The binder covers a patch on a PIG-L family deacetylase from Flavobacteriaceae where helices, strands and loops meet, mixing aromatic and aliphatic side chains with polar and charged ones. It is an 84-residue minibinder that rests its third and fourth helices on this surface.

Target sequence: MEKRKRRLNQRTILVIVAHPDDETLWCGGTILSNPQDDWYVVSLCRAFDTDRAPRFYKALEALGAQGTMGSLNDDAAQTPLALEKVQEVIETLVPQRAFDLIITHNPSGEYTRHLRHEEVSRAVIQLWSDGVIKAKELWTFAYNDGNGSHIPDVTEGAPLKQLLNTLIWKRKYRIITRIYGFTSKSFEARTTPRREAFWQFKTTMHAMEWIHKDGNAAQFNHL

Starting binder: DEFRKKLEKELEESLKSMTPEEQKKQRKLYEEILKAQDKDLEVQRLVHAEAVEAFQEAEKGSALKKGILKFIHIFNEYINARQQ

The two are predicted to dock like this:
């Protein structure tokens, strides 16, 4: 009989991102710093991208994580997706189990405002609030680029911030440049954050208040 | 094989509420997933992604859409276990 017990201090952590590489850029150092945890990473787009999808799975192996991909539309037109469509795809990809933590995109947009990131964030928070995804708490990535005035950096007011040690950062950087194939001059390589930061929501009510305010910029733009 | 038995049991349950057209589509997906069982992880991941796309295309609220979802979860558990 196969034993299914978890270690006493092991967390089960779900990371939901729109695109392959986001999990590494914004969260890769946190994953690498916590190899004792059980990490599951979902990329909602690019499952059929014959270049990017193999790189995603190699990145997961380097991170020590499992995961899967979906095929949400990600063409250049970036046509808005209905919330329900995003929610349905998330539901197909997320393991049917309880998690200690969900990590996903910021509901008011990331430092690079991106429609898919905002759509994914709202969908995840709603699913958590509805009990479709069970977790004890939720974190969102906390970065900004000053509306394009600088390269992305952690948001000063975020309660969870960590400077990555050099070895961890180098491992993250190698995933970005060698596995994902971004050249050292690329935006992704140059951005690869040395600090990682998150907003923290210990209750679904606080997260729902956040998205109700449409991720009111006042909470993120106090720079 | 625990995976095949679980998938077959789910097929039998799902078909009870489906139209003939839905049954045909669900049986086709069942066969594709079974054929993928003996393939490399890369092929299995593509078949899994195709099942997710079929879920998205299925009519909202239909028995077919529900049945595809159950197959997706069964197959994903199999793939995840193999990755370990």
């Amino acid at each position: 009989m196969e034993k299914r017990k978890r270690r006493l201090n092991q967390r089960t952590i779900l990371v939901i991102v729109a695109h392959p590489d986001d999990e590494t850029l914004w969260c890769g150092g946190t994953i690498l710093s916590n190899p004792q945890d059980d990490w599951y990473v979902v990329s909602l787009c690019r499952a059929f991208d014959t270049d990017r999808a193999p790189r995603f799975y190699k990145a997961l192996e380097a991170l020590g994580a499992q995961g899967t991909m979906g095929s949400l539309n990600d063409d250049a037109a970036q046509t808005p997706l209905a919330l329900e469509k995003v929610q349905e795809v998330i539901e197909t990809l997320v393991p049917q189990r309880a998690f200690d933590l969900i990590i996903t995109h910021n509901p008011s947009g990331e430092y690079t405002r991106h429609l898919r990131h905002e759509e994914v964030s709202r969908a995840v928070i709603q699913l958590w609030s509805d009990g479709v995804i069970k977790a004890k708490e939720l974190w969102t990535f906390a970065y900004n680029d000053g509306n394009g005035s600088h390269i992305p950096d952690v948001t000063e007011g975020a309660p969870l911030k960590q400077l990555l040690n050099t070895l961890i950062w180098k491992r993250k950087y190698r995933i970005i440049t060698r596995i994902y194939g971004f050249t050292s001059k690329s935006f992704e390589a140059r951005t690869t954050p040395r600090r990682e930061a998150f907003w923290q929501f210990k209750t679904t009510m606080h997260a729902m208040e956040w998205i109700h305010k449409d991720g009111n910029a006042a909470q993120f733009n106090h720079l | 094989d625990e995976f095949r038995k679980k998938l077959e049991k789910e097929l039998e349950e799902s078909l009870k509420s489906m139209t003939p057209e839905e049954q045909k589509k669900q049986r086709k997906l069942y066969e594709e997933i079974l054929k993928a069982q003996d393939k490399d992880l890369e092929v299995q991941r593509l078949v899994h992604a195709e099942a997710v796309e079929a879920f998205q295309e299925a009519e909202k609220g239909s028995a077919l859409k529900k049945g595809i979802l159950k197959f997706i979860h069964i197959f994903n558990e199999y793939i995840n276990a193999r990755q370990q």

Binder helix 3 lies against the target's Phe48, Tyr57, Val89 and Thr92, while helix 4 runs from the target's Glu88 and Thr92 to Tyr40 and Gln66. Every structure and change in binding here comes from computation, not measurement. Each design is made from, and compared with, the best so far, called the incumbent. Mutated residues always belong to the binder, and the residues they touch to the target.

The first design changes Arg45 to Asp and Glu50 to Ser. The arginine rests on Tyr57 and the glutamate on Phe48. The predicted effect is strongly negative, and no reliable complex emerges. Shorter side chains may leave both rings less covered, though the mutations cannot be judged separately.

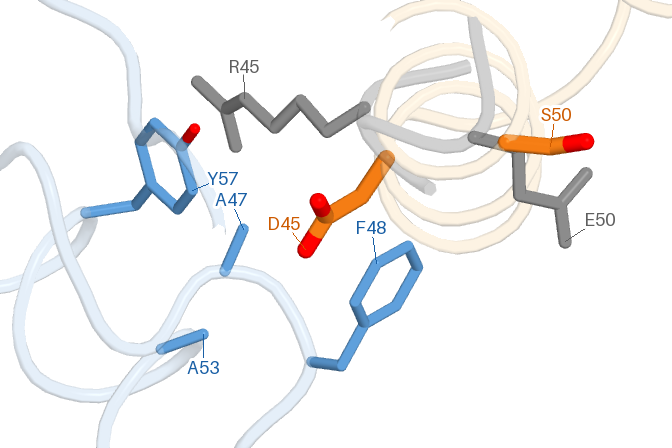
Arg45 to Asp and Glu50 to Ser, overlaid on the incumbent's pose, with old side chains gray, new ones orange and target residues, including Phe48 and Tyr57, blue. In every panel, a dashed line is a polar contact in that particular model; the text counts only contacts that most of the models share.

Next come His73 to Arg and Asn80 to Gln. His73 hydrogen-bonds to the Glu91 backbone and touches Thr92 and Gln96; Asn80 hydrogen-bonds to Tyr40 and, through its backbone, Gln66. The predicted effect is neutral, so the incumbent stays. New hydrogen bonds, from Arg73 to Gln96 and from Gln80 to the Gly67 backbone, may simply offset the lost Thr92 contact and Tyr40 bond.

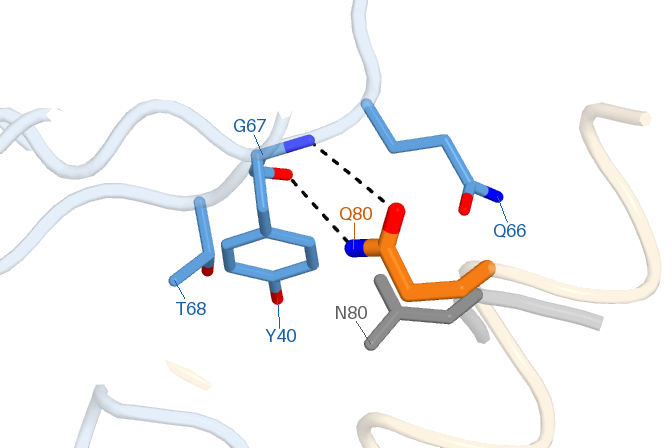
Asn80 to Gln, with target Tyr40, Gln66 and Gly67.

Asn76 to Leu replaces another hydrogen-bond partner of Tyr40. The predicted effect is positive, and this design becomes the incumbent. Leu76 settles against Thr68 and Leu93, suggesting that nonpolar packing suits this spot better than the polar bond.

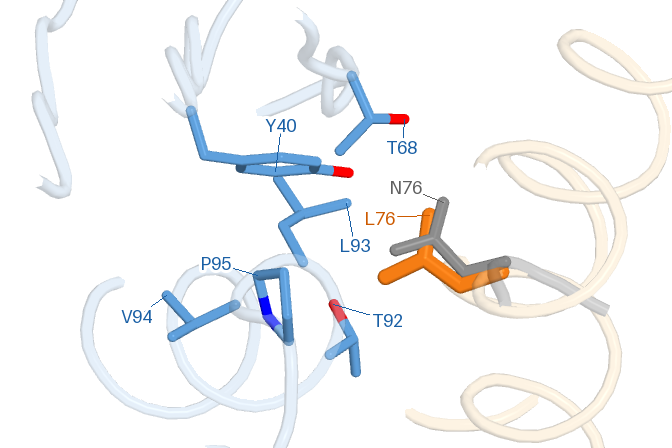
Asn76 to Leu, with target Tyr40, Thr68 and Leu93.

Ala49 to Ile is paired with Gln84 to His. The alanine touches Phe48, and the binder's terminal glutamine hydrogen-bonds to Gln66. The result is a large negative predicted effect, with no dependable pose. A branched side chain might crowd Phe48, but the terminal mutation could also contribute.

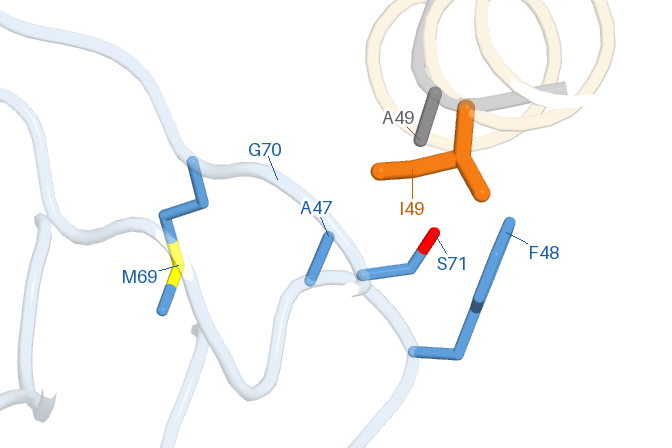
Ala49 to Ile, overlaid on the incumbent's pose near target Phe48 and Ser71.

Asp40 to Pro alters a loop residue with no lasting target contact. Its predicted effect is strongly negative, and the binder's placement becomes uncertain. Contacts do not explain this; proline may restrict the backbone leading into helix 3.

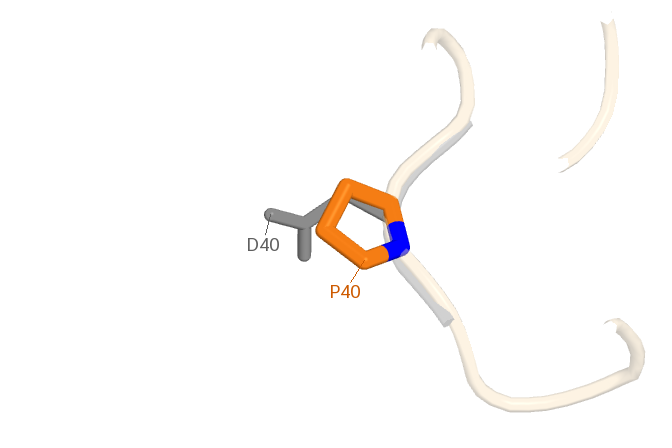
Asp40 to Pro, overlaid on the incumbent's pose, with no target residue nearby.

Val52, which sits against Thr92, is changed to Ser. The predicted effect is sharply negative, leaving no convincing complex. Small, polar serine probably cannot replace the packing of valine's methyl groups.

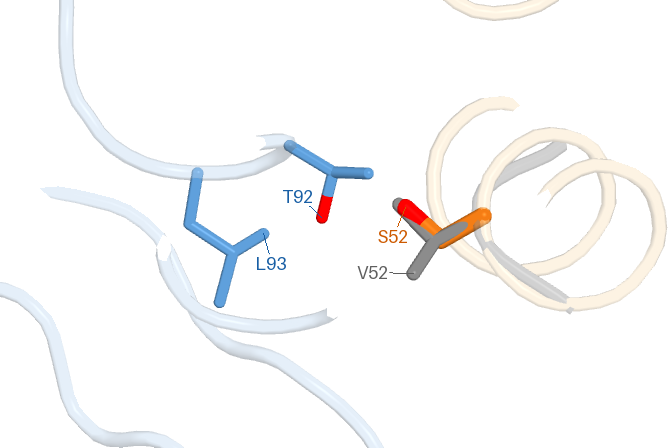
Val52 to Ser, overlaid on the incumbent's pose beside target Thr92 and Leu93.

Gln56 to Leu arrives with Gln83 to Thr. In the incumbent, Gln56 only grazes Lys85, Glu88 and Val89, and Gln83 brushes Gln66 and Gly67. Together they have a positive predicted effect, and both join Leu76 in the new incumbent. Leu56 lies against Glu88 and Val89, while Thr83 hydrogen-bonds to Gln66. Either firmer contact, or both, could account for the gain.

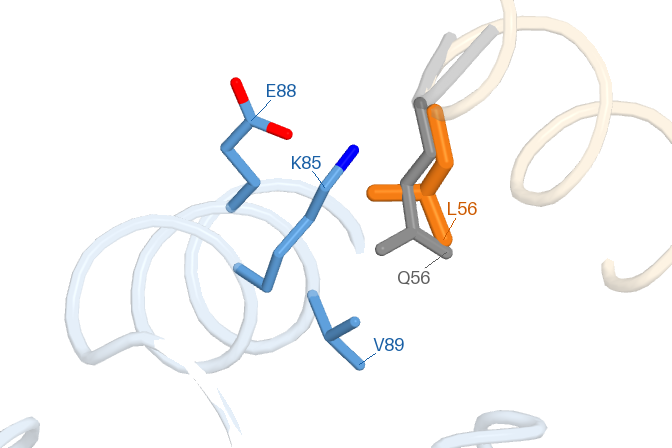
Gln56 to Leu, with target Lys85, Glu88 and Val89.

Ala49 to Ser adds a hydroxyl to the small side chain touching Phe48. Here the predicted effect is strongly negative, although serine keeps that contact and hydrogen-bonds to Ser71. The new bond may not repay the cost of burying a polar group in a tight space.

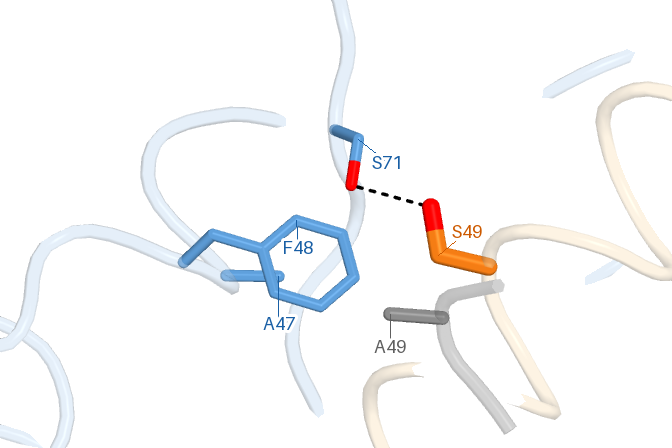
Ala49 to Ser, with target Ala47, Phe48 and Ser71.

Arg45 to Leu makes the partner of Tyr57 shorter and uncharged. A large negative effect is predicted. Leucine still touches Tyr57, but binder Leu76 loses contact with target Leu93, hinting that the change disturbs how the helices sit.

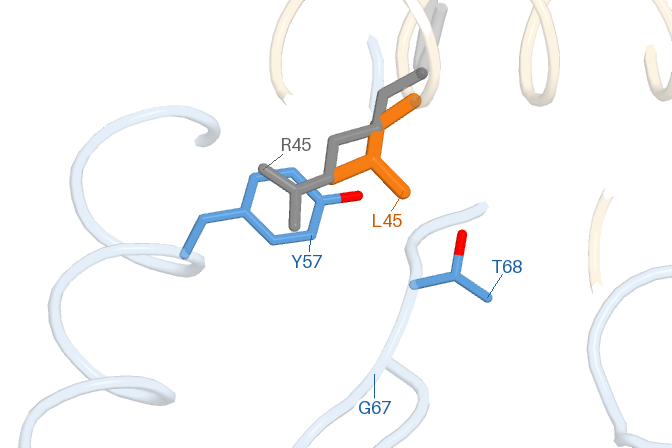
Arg45 to Leu, with target Tyr57, Gly67 and Thr68.

Another design combines Ala49 to Met, at the Phe48 contact, with Lys60 to Tyr, at a salt bridge to target Glu84. The predicted effect is heavily negative, and the binder cannot be placed with confidence. Methionine may be too bulky, and tyrosine cannot form the salt bridge; either could be responsible.

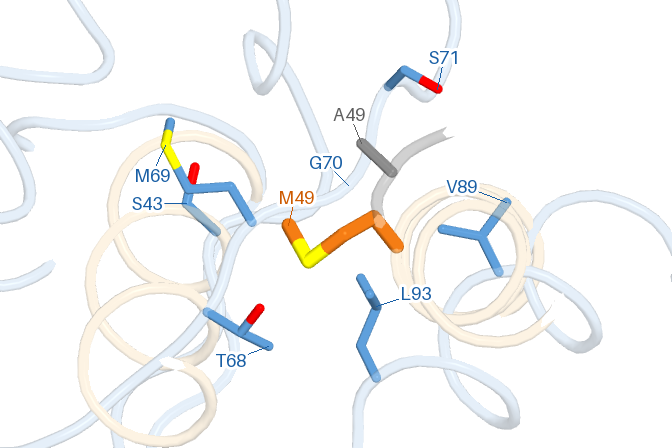
Ala49 to Met, overlaid on the incumbent's pose near target Met69, Gly70 and Ser71.

Glu42 to Ala and Ile72 to Leu alter a glancing contact with Pro54 and a packing contact with Thr92, respectively. Predicted binding is essentially unchanged, and neither is kept. Ala42 has no steady partner, while Leu72 still meets Thr92, which may be enough even though binder Leu56 loses its packing against Glu88, and binder His73 against Thr92.

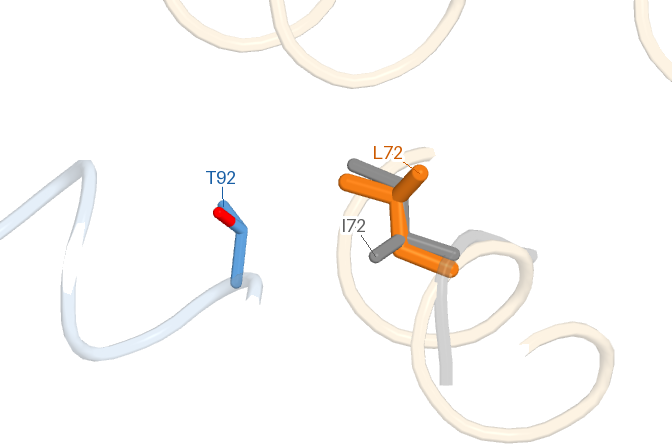
Ile72 to Leu, with target Thr92.

Glu32 to Ile changes a helix 2 residue that has no stable partner on the target. The predicted effect is neutral, and the incumbent stands. Isoleucine finds no partner either, consistent with a position outside the interface.

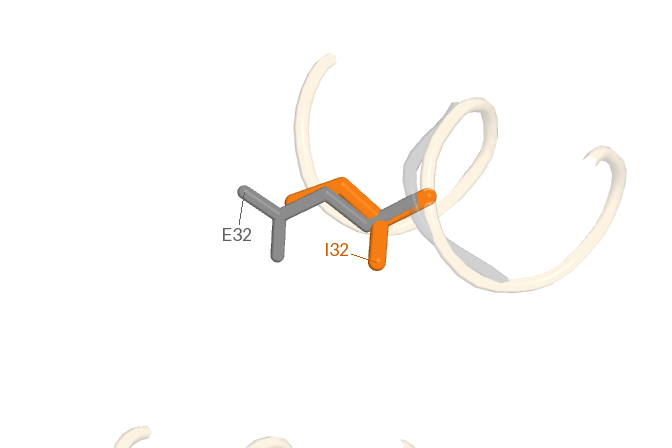
Glu32 to Ile, with no target residue close enough to show.

Arg45 to Phe offers Tyr57 an aromatic neighbour in place of arginine. The predicted effect is negative, though less so than with leucine. Phe45 touches Tyr57, and binder His48 gains a contact with target Thr68. Touching the ring thus seems insufficient, and arginine's reach or charge may matter too.

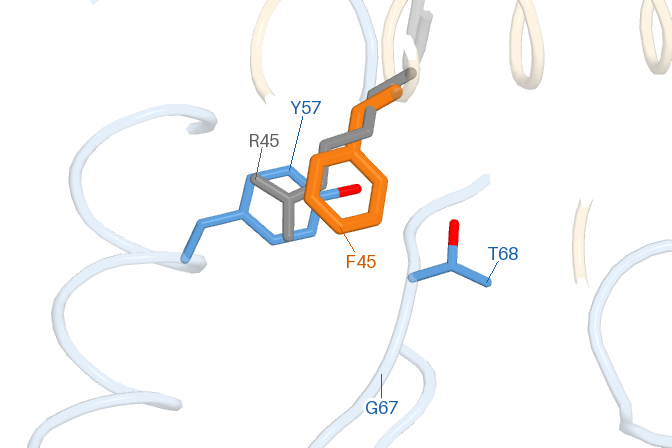
Arg45 to Phe, with target Tyr57, Gly67 and Thr68.

Ile72 to Gln puts an amide where a hydrocarbon meets Thr92. This has a strongly negative predicted effect and yields no trustworthy pose. Since the design carrying leucine here holds level, the position appears to need nonpolar character more than an exact shape.

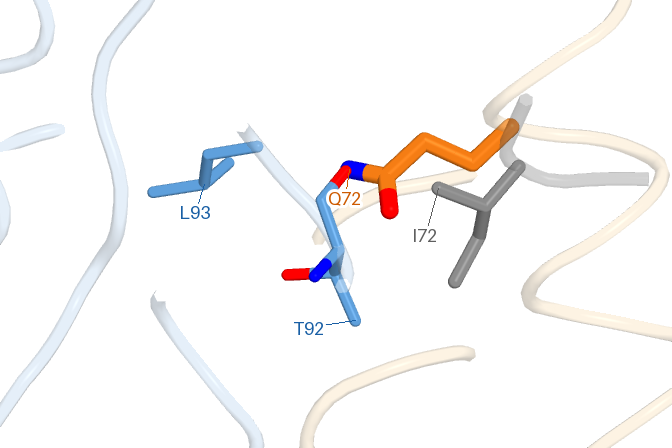
Ile72 to Gln, overlaid on the incumbent's pose beside target Thr92 and Leu93.

His73 to Leu is tried with Asn80 to Gln. The histidine engages Glu91, Thr92 and Gln96, and the asparagine Tyr40 and Gln66. The predicted effect is severely negative, with no well-defined complex. Gln80 is tolerated alongside Arg73 in an earlier design, so suspicion falls on leucine, whose side chain cannot hydrogen-bond to Glu91, but no design isolates it.

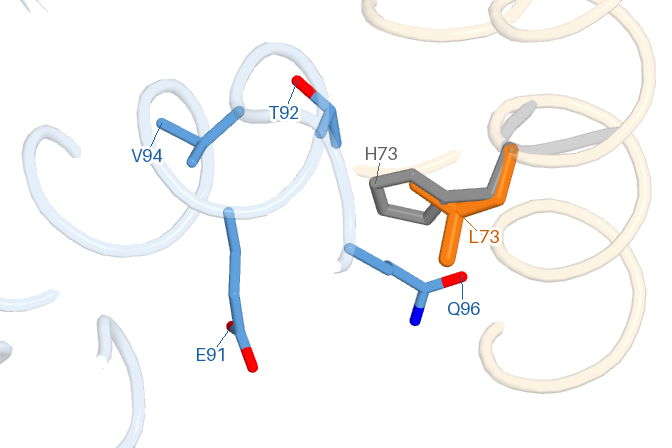
His73 to Leu, overlaid on the incumbent's pose near target Glu91, Thr92 and Gln96.

Leu56 to Asn and Lys60 to Arg change the residue lying against Glu88 and Val89 and the one salt-bridged to Glu84. Their joint predicted effect is strongly negative. The binder is modelled in a different pose, with Asn56 at Gln66 and Gly67, and Arg60 bonded to the backbone of Glu61 and Ala62, close to the target's like-charged Arg171. These contacts probably reflect displacement once the original packing and salt bridge are gone.

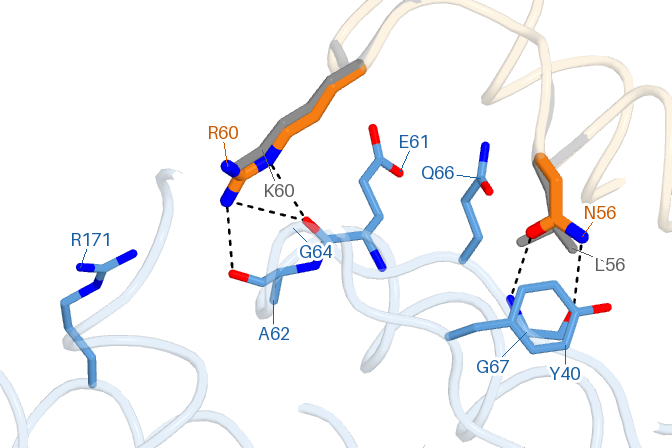
Leu56 to Asn and Lys60 to Arg, with the old binder overlaid on the new pose near target Glu61, Ala62, Gln66, Gly67 and Arg171.

The best design overall carries Asn76 to Leu, Gln56 to Leu and Gln83 to Thr. It is predicted to bind better than the starting binder, with a confidently modelled interface.

Final binder: DEFRKKLEKELEESLKSMTPEEQKKQRKLYEEILKAQDKDLEVQRLVHAEAVEAFLEAEKGSALKKGILKFIHIFLEYINARTQ

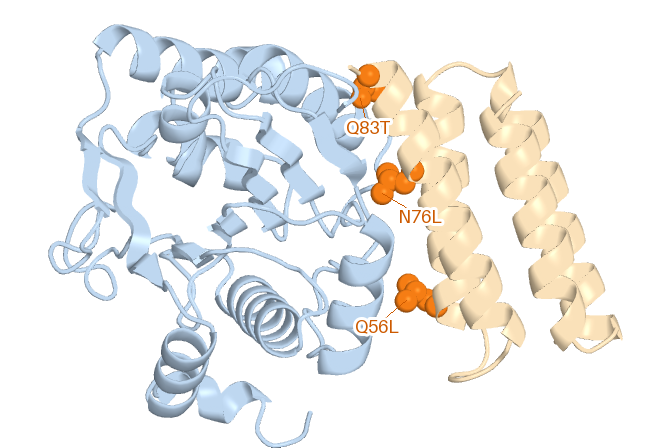
The final complex, with the target pale blue, the binder pale orange and the side chains that differ from the start as orange spheres.

For this target, the predictions favor nonpolar packing along its helix from Glu88 to Leu93, supplied by binder Val52, Phe55, Leu56, Leu69, Ile72 and Leu76. Leucine at 76 is the one gain traced to a single mutation. Target Phe48 is covered by binder Leu46, Ala49, Glu50 and Glu53, with small, nonpolar alanine preferred at 49, and target Tyr57 is best served by arginine at 45 among the residues tried.

Polar contacts border this core. Binder Lys60 and Lys65 pair with target Glu84 and Glu88, a hydrogen-bond donor at binder position 73 reaches the Glu91 backbone, and binder Asn80 and Thr83 bond to target Tyr40 and Gln66. The predictions argue against polar replacements at binder positions 49, 52 and 72 and proline at 40. Less certainly, because those mutations come in pairs, they also disfavor bulk at 49, asparagine at 56 and leucine at 73.